# Designing a minibinder for a bacterial DUF6922 protein

The target is a DUF6922 domain-containing protein from bacteria.

Target sequence: MDTTNKHDIEKIKPLFWEYDWESVQKKMTSYFVIARVLEFGTPEQFATLVAVIGETPVQDFLATRSADRLLSRRSLNYWRLYYEITTTTSESGL

Starting binder: HYAIFAYLHFRFALYNGEDEEEVEEALSMLKPDYREKAKRYLEEFRKAFRTMSREEILEKFKNSPDPILRAAYEYLKRLQ

Predicted structure:
């Protein structure tokens, strides 16, 4: 039983209407899927994504350079602030 | 459809950071009909990116007779 609530993955399907939904579902943690939900999704669609894949994949995505490529500057700044992601990632010597 | 081209423009708005694997992954998830159309626009954008600056591309899309490219301009502007 999925006890996390009524966050049905189908709630984010409209964000991907031009895509093959089965293919999207197989890649729910891909940077593409995460980015699209973060950029275009409603708060409920974001909550649905997190209910399905957890917050860790989202936070990991936001810490990568892929987020710089895939999100608008506004969305990137918002979500990094939301999750308190430091862009120094000085772990890598930047 | 409008959203497919907005997504592709996200990928090309940061042309210097384009990742071929990310592009291929996104294309592979498209419905077949949309995939073929998306590939045609991607070829046009790649050609433009070889010879034009980001600002020149935005101006071209802003003034394009193609309503899809004009809509793409609005999304590319958001990526600033």
């Amino acid at each position: 039983m999925d006890t996390t609530n009524k966050h049905d993955i189908e709630k984010i399907k409209p964000l991907f209407w031009e895509y093959d939904w089965e293919s999207v579902q197989k890649k729910m943690t891909s940077y593409f899927v995460i980015a699209r939900v973060l950029e275009f999704g409603t708060p409920e669609q974001f909550a649905t994504l997190v209910a399905v894949i957890g917050e860790t994949p989202v936070q990991d995505f936001l810490a990568t350079r892929s987020a710089d490529r895939l999100l608008s500057r506004r969305s990137l700044n918002y979500w990094r602030l939301y999750y308190e992601i430091t862009t120094t990632t000085s772990e890598s010597g930047l | 459809h409008y959203a497919i081209f907005a997504y592709l423009h996200f990928r090309f708005a940061l042309y210097n950071g384009e990742d071929e694997e990310e592009v291929e992954e996104a294309l592979s998830m498209l419905k077949p009909d949309y995939r073929e159309k998306a590939k045609r626009y991607l070829e046009e954008f790649r050609k433009a990116f070889r010879t034009m600056s980001r600002e020149e591309i935005l101006e071209k899309f802003k003034n394009s007779p193609d309503p899809i490219l004009r809509a793409a301009y609005e999304y590319l502007k958001r990526l600033q």

All structures and binding outcomes here are computed predictions, not measurements.

## The first two helices and their loops

Trial 1. What happens with Tyr7 to Leu, Glu22 to Asp and Leu30 to Phe? Tyr7 grazes target Tyr19 and Arg36, Glu22 bonds to target Ser66 and Arg69, and Leu30 rests on target Glu18 and Tyr19.

Result: Predicted binding is weaker. The variant cannot be placed reliably on the target, so contacts offer no explanation.

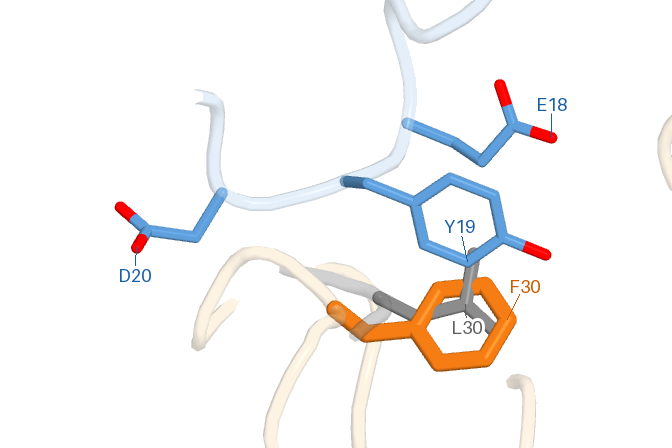
Leu30 to Phe near target Glu18, Tyr19 and Asp20, with the old side chain gray, the new one orange and target residues blue. The close-ups each come from a single predicted structure, whose polar contacts are dashed; some don't hold up in repeat predictions, and the text doesn't count them.

Trial 2. How do Tyr7 to Lys, Leu14 to Asn and Glu25 to Tyr fare? Tyr7 brushes target Tyr19 and Arg36, Leu14 brushes target Arg69 and Leu70, and Glu25 forms a salt bridge with target Lys27.

Result: Predicted affinity falls sharply, and no dependable pose emerges. Removing the charge that pairs with Lys27 may contribute.

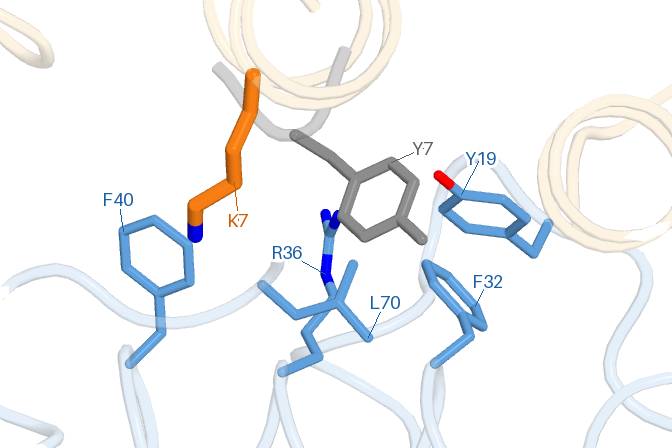
Tyr7 to Lys, overlaid on the earlier pose, near target Tyr19, Arg36 and Phe40.

Trial 3. What about Asn16 to Pro and Arg78 to Asp? Asn16 has no lasting target contact, while Arg78, in helix 5, skims target Glu39, Phe40 and Ser72.

Result: The modelled interaction gets stronger, and both mutations are carried forward. Neither new residue holds a steady contact, but the binder shifts. Ile4 now packs against target Arg36 and Phe40, and Phe5 against target Glu18, while Glu22 releases target Ser66 and Arg69. The benefit probably comes indirectly, through this reseating of helix 1.

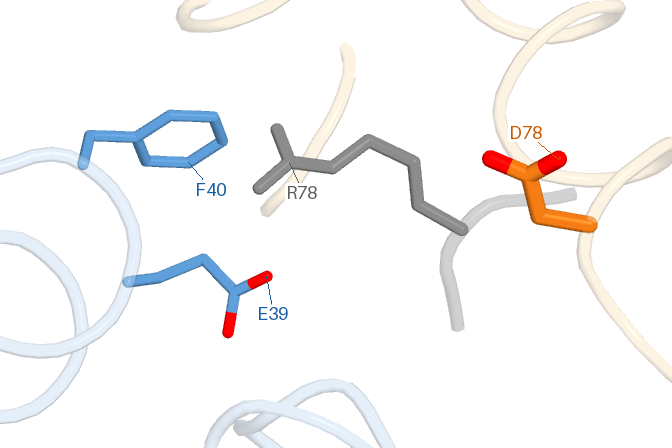
Arg78 to Asp near target Glu39 and Phe40.

## Around target Trp17, Phe32 and Arg69

Trial 4. What follows from Phe5 to Met and Glu18 to Leu? In the best design so far, Phe5 lies against target Trp17 and Glu18, and the binder's own Glu18 forms a salt bridge with target Arg69.

Result: The pair is expected to reduce affinity. Met5 makes no steady contact, Leu18 only grazes Arg69, and binder Asp19 loses its hydrogen bond to target Ser66. Lost ring packing and lost charge pairing could both matter.

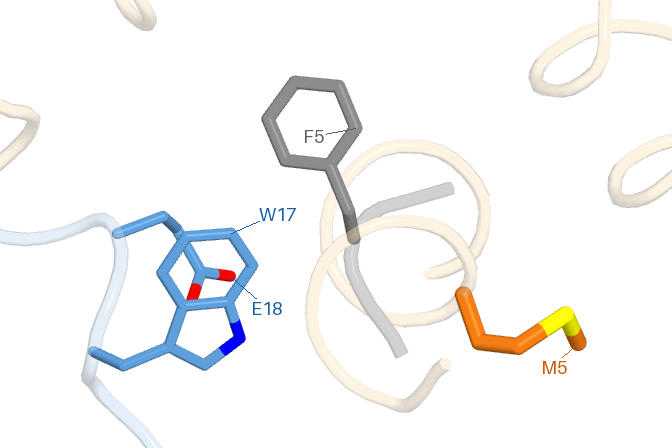
Phe5 to Met beside target Trp17 and Glu18.

Trial 5. What do Glu18 to Arg and Met29 to Phe do? Binder Glu18 pairs with target Arg69. Met29 nestles among target Tyr19, Ser23, Val24, Lys27 and Phe32, with a backbone hydrogen bond to target Asp20.

Result: Predicted binding is much weaker, with no trustworthy pose. Arg18 might repel Arg69, and a rigid ring may not fit where flexible methionine does.

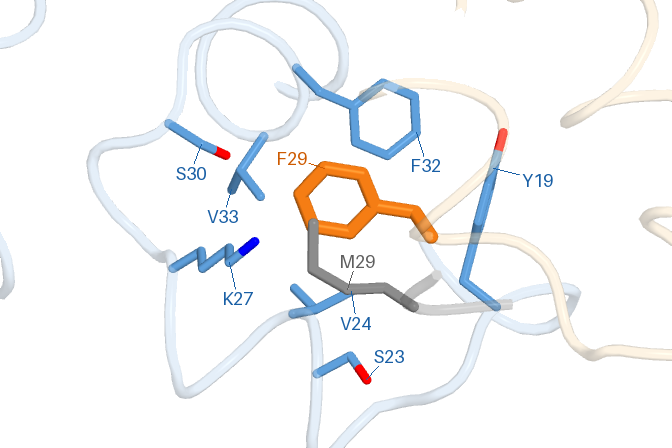
Met29 to Phe among target Tyr19, Val24, Lys27 and Phe32.

Trial 6. How does the binder respond to His1 to Phe, Leu8 to Ala and Glu18 to Ile? The original residues contact target Trp17, Phe32 and Arg69, respectively.

Result: These mutations are expected to hurt. Phe1 still meets Trp17, but Ala8 no longer reaches Phe32, and Ile18 touches Arg69 without a salt bridge. Binder Ile4 and Phe5 also lose packing. These losses apparently outweigh new contacts from binder Phe12 and Glu22.

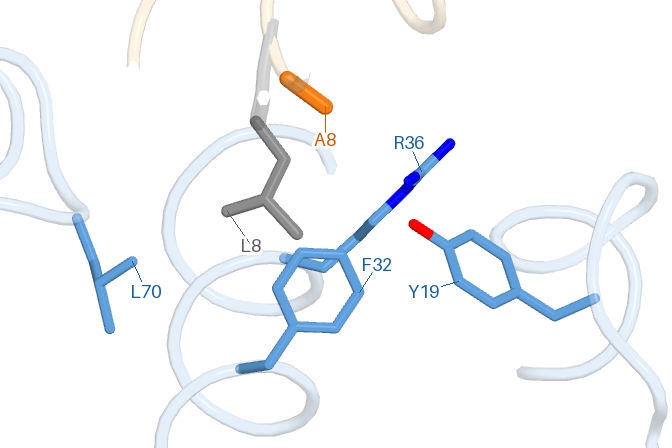
Leu8 to Ala near target Phe32 and Arg36.

Trial 7. What is the effect of Phe5 to Leu and Tyr7 to Met? Phe5 contacts target Trp17 and Glu18. Tyr7 now packs against target Glu39 and Phe40 and hydrogen-bonds to the backbone of target Ser72.

Result: The modelled interaction gets weaker. Leu5 just brushes target Glu18, and Met7 retains only Phe40. Both sites seem to suit broad aromatic side chains, and methionine cannot replace the tyrosine hydroxyl.

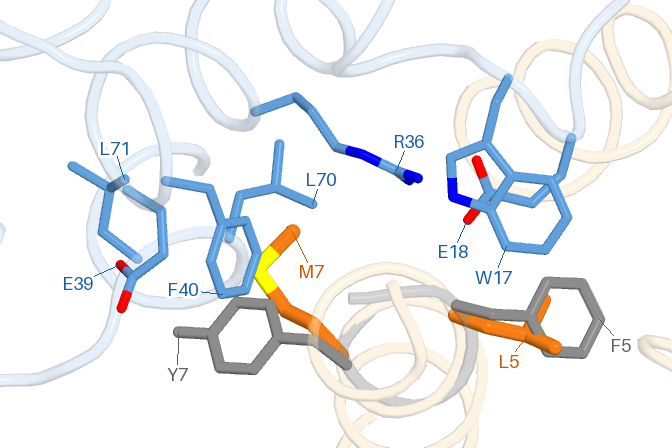
Phe5 to Leu and Tyr7 to Met near target Trp17, Glu18, Glu39 and Phe40.

Trial 8. Where do Glu18 to Asn, Asp19 to Asn and Glu25 to Tyr lead? Binder Glu18 and Asp19 form salt bridges with target Arg69, Asp19 also bonds to target Ser66, and Glu25 pairs with target Lys27.

Result: Predicted affinity falls steeply, and the pose is uncertain. The likely cause is the combined removal of acids facing positive target residues.

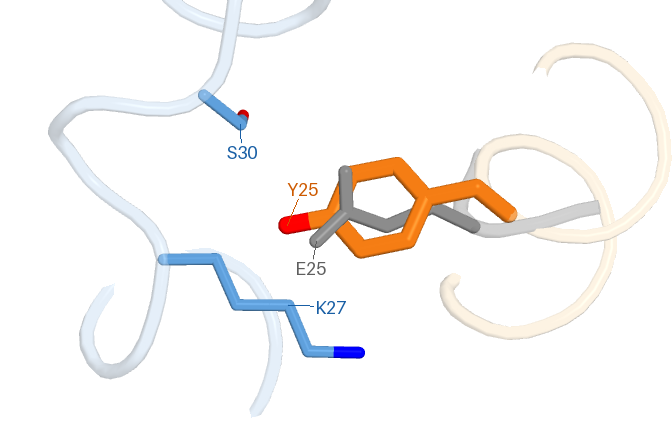
Glu25 to Tyr beside target Lys27 and Ser30.

Trial 9. What comes of Tyr7 to His, Ala26 to Tyr and Met29 to Arg? Tyr7 meets target Glu39, Phe40 and Ser72, Ala26 rests on target Phe32, and Met29 fills the site between target Tyr19, Val24 and Phe32.

Result: The set is expected to reduce affinity greatly, and no reliable complex is predicted. Tyr26 may crowd Phe32, while Arg29 would bring charge into a largely nonpolar site near target Lys27.

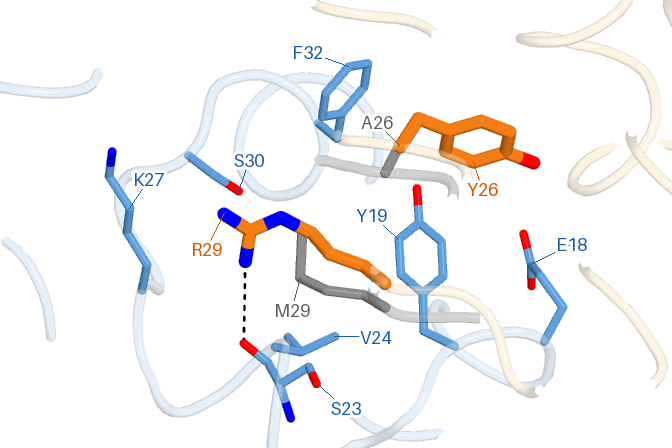
Met29 to Arg and Ala26 to Tyr near target Tyr19, Lys27 and Phe32.

## The target's Trp17 to Asp20 loop and nearby helices

Trial 10. What changes with Tyr7 to Asn and Lys31 to Val? Tyr7 contacts target Glu39, Phe40 and Ser72. Lys31 lies along target Glu18 and Tyr19, hydrogen-bonding to the backbone of target Trp17 and Glu18.

Result: Predicted binding is weaker. Asn7 keeps only Phe40. Val31 preserves the backbone bond to Glu18 and packs against target Tyr19 and Asp20, but loses the Trp17 bond. Both replacements probably lack the necessary reach.

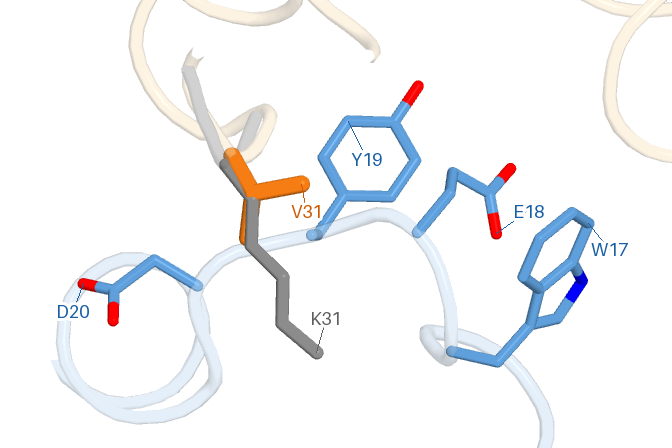
Lys31 to Val beside target Trp17, Glu18, Tyr19 and Asp20.

Trial 11. How do Phe5 to His, Phe12 to Met and Glu18 to Tyr perform? Phe5 contacts target Trp17 and Glu18, Phe12 contacts target Leu70, and binder Glu18 pairs with target Arg69.

Result: Predicted affinity falls. Met12 still meets Leu70, but His5 and Tyr18 make only glancing contacts. Binder Glu22 takes over from Asp19 at target Ser66 and Arg69. A smaller, polar ring seems a poor substitute at position 5, as does a neutral residue at 18.

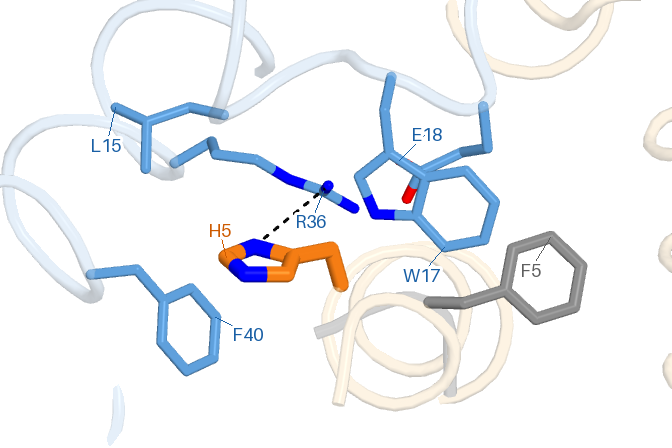
Phe5 to His near target Trp17, Glu18 and Arg36.

## The face around target Tyr31 and Phe32

Trial 12. What happens with Leu8 to Lys, Glu22 to Trp and Tyr75 to Ser? The original residues pack against target Phe32, Tyr31 and Phe40, respectively.

Result: The modelled interaction weakens. Trp22 touches target Tyr31 and Leu70, but Lys8 and Ser75 have no lasting contacts, and binder Phe5 loses its packing. The reduced nonpolar contact plausibly outweighs what tryptophan adds.

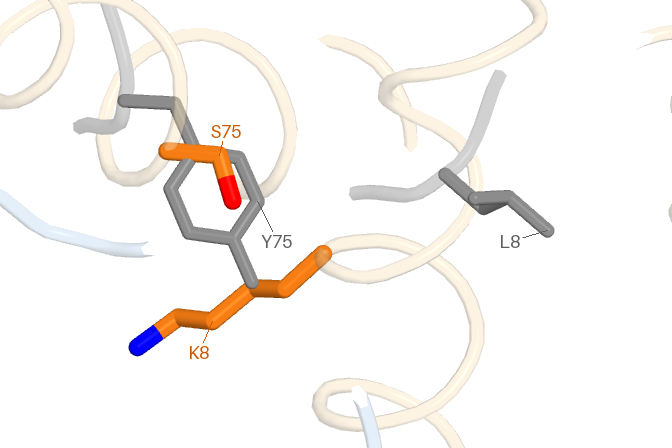
Leu8 to Lys and Tyr75 to Ser, with the old binder overlaid on the new pose and no target residue near enough to draw.

Trial 13. What about Tyr15 to Trp and Glu22 to Phe? Tyr15 lies against target Arg69, and Glu22 against target Tyr31.

Result: This pair is expected to hurt. Both new rings keep those partners, and binder Arg11 gains a bond to the backbone of target Asp68. However, binder Phe5 loses target Trp17 and binder Asp19 loses target Ser66, suggesting that the extra bulk disturbs the fit.

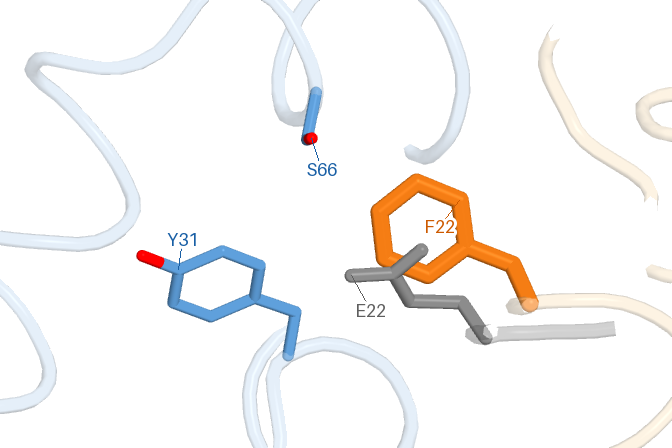
Glu22 to Phe near target Tyr31 and Ser66.

## Charged partners across the interface

Trial 14. How do Asp19 to Arg and Glu25 to Ser fare? Asp19 bonds to target Ser66 and Arg69, and Glu25 pairs with target Lys27.

Result: Predicted affinity drops. Arg19 puts positive charge next to Arg69, and Ser25 scarcely reaches Lys27. Trading salt bridges for repulsion is the likely cost.

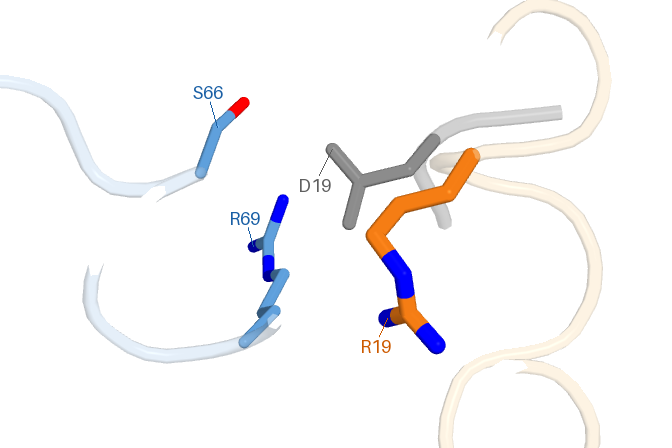
Asp19 to Arg beside target Ser66 and Arg69.

Trial 15. What do His1 to Ser, Glu22 to Leu and Leu30 to Lys do? His1 touches target Trp17, Glu22 touches target Tyr31, and Leu30 rests on target Glu18 and Tyr19.

Result: Predicted binding is much stronger, and all three are carried forward. Ser1 only brushes Trp17, but Leu22 packs against both target Tyr31 and Phe32. Lys30 keeps leucine's packing and adds a salt bridge to target Glu18 and a hydrogen bond to Tyr19, despite the like charge of target Arg36 nearby. Binder Arg11 and Glu25 gain hydrogen bonds too. Leu22 and Lys30 both look well matched to their sites, though their contributions cannot be separated.

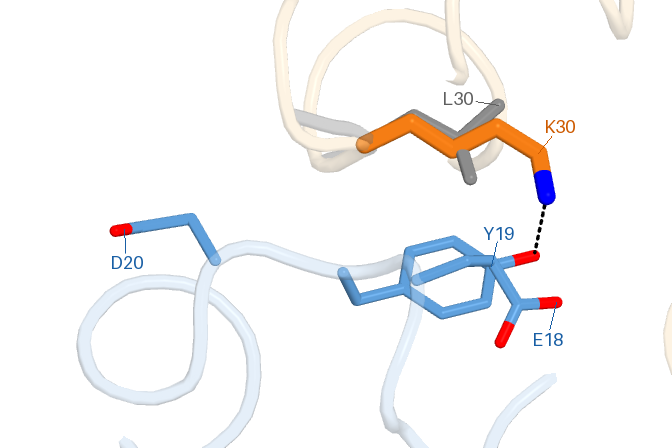
Leu30 to Lys beside target Glu18, Tyr19 and Asp20.

Trial 16. What follows from Ile4 to Met, Ala26 to Gly and Lys30 to Leu? Ile4 packs against target Arg36 and Phe40, Ala26 against target Phe32, and Lys30 bonds to target Glu18 and Tyr19.

Result: The modelled interaction gets far weaker. Met4 keeps only Phe40, Gly26 and binder Leu22 lose their packing on Phe32, and Leu30 packs without polar bonds. Each loss may contribute, and glycine may also loosen helix 2.

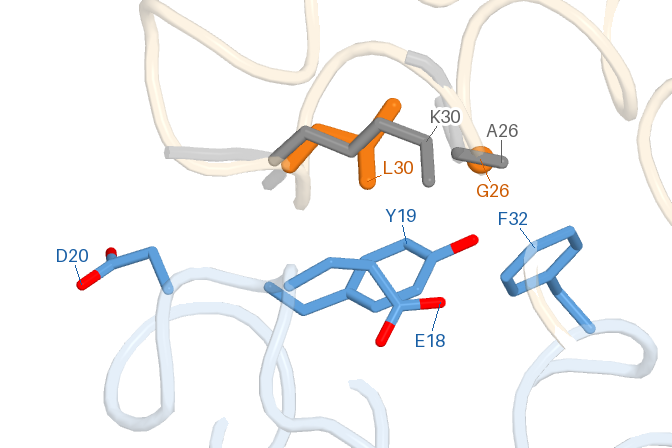
Lys30 to Leu and Ala26 to Gly near target Glu18, Tyr19 and Phe32.

## The whole interface

The best design overall comes from trial 15. It carries His1 to Ser, Asn16 to Pro, Glu22 to Leu, Leu30 to Lys and Arg78 to Asp. Its interface is confidently modelled, and its predicted binding is much stronger than the starting design's.

Final binder: SYAIFAYLHFRFALYPGEDEELVEEALSMKKPDYREKAKRYLEEFRKAFRTMSREEILEKFKNSPDPILRAAYEYLKDLQ

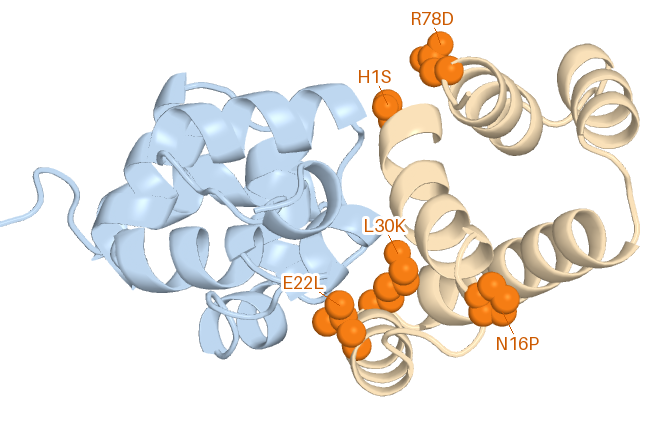
The final complex, with the target pale blue, the binder pale orange and side chains that differ from the start as orange spheres.

Because mutations came in groups, preferences at single positions are inferences. The predictions favor nonpolar packing on the target's aromatic residues: binder Ile4 and Tyr7 on Phe40, Phe5 and Tyr34 on Trp17, and Leu8, Leu22 and Ala26 on Phe32. They also favor flexible Met29 between target Tyr19, Val24 and Phe32.

Around this packing, they favor complementary charges: binder Glu18 and Asp19 for target Arg69, Glu25 for target Lys27, and Lys30 for target Glu18. Binder Tyr7, Arg11 and Lys31 add hydrogen bonds to the target's backbone.

The predictions argue against removing or reversing those charges, replacing the rings at binder positions 5 and 7, putting bulky aromatics at 22, 26 or 29, and introducing charge at 8 or 29.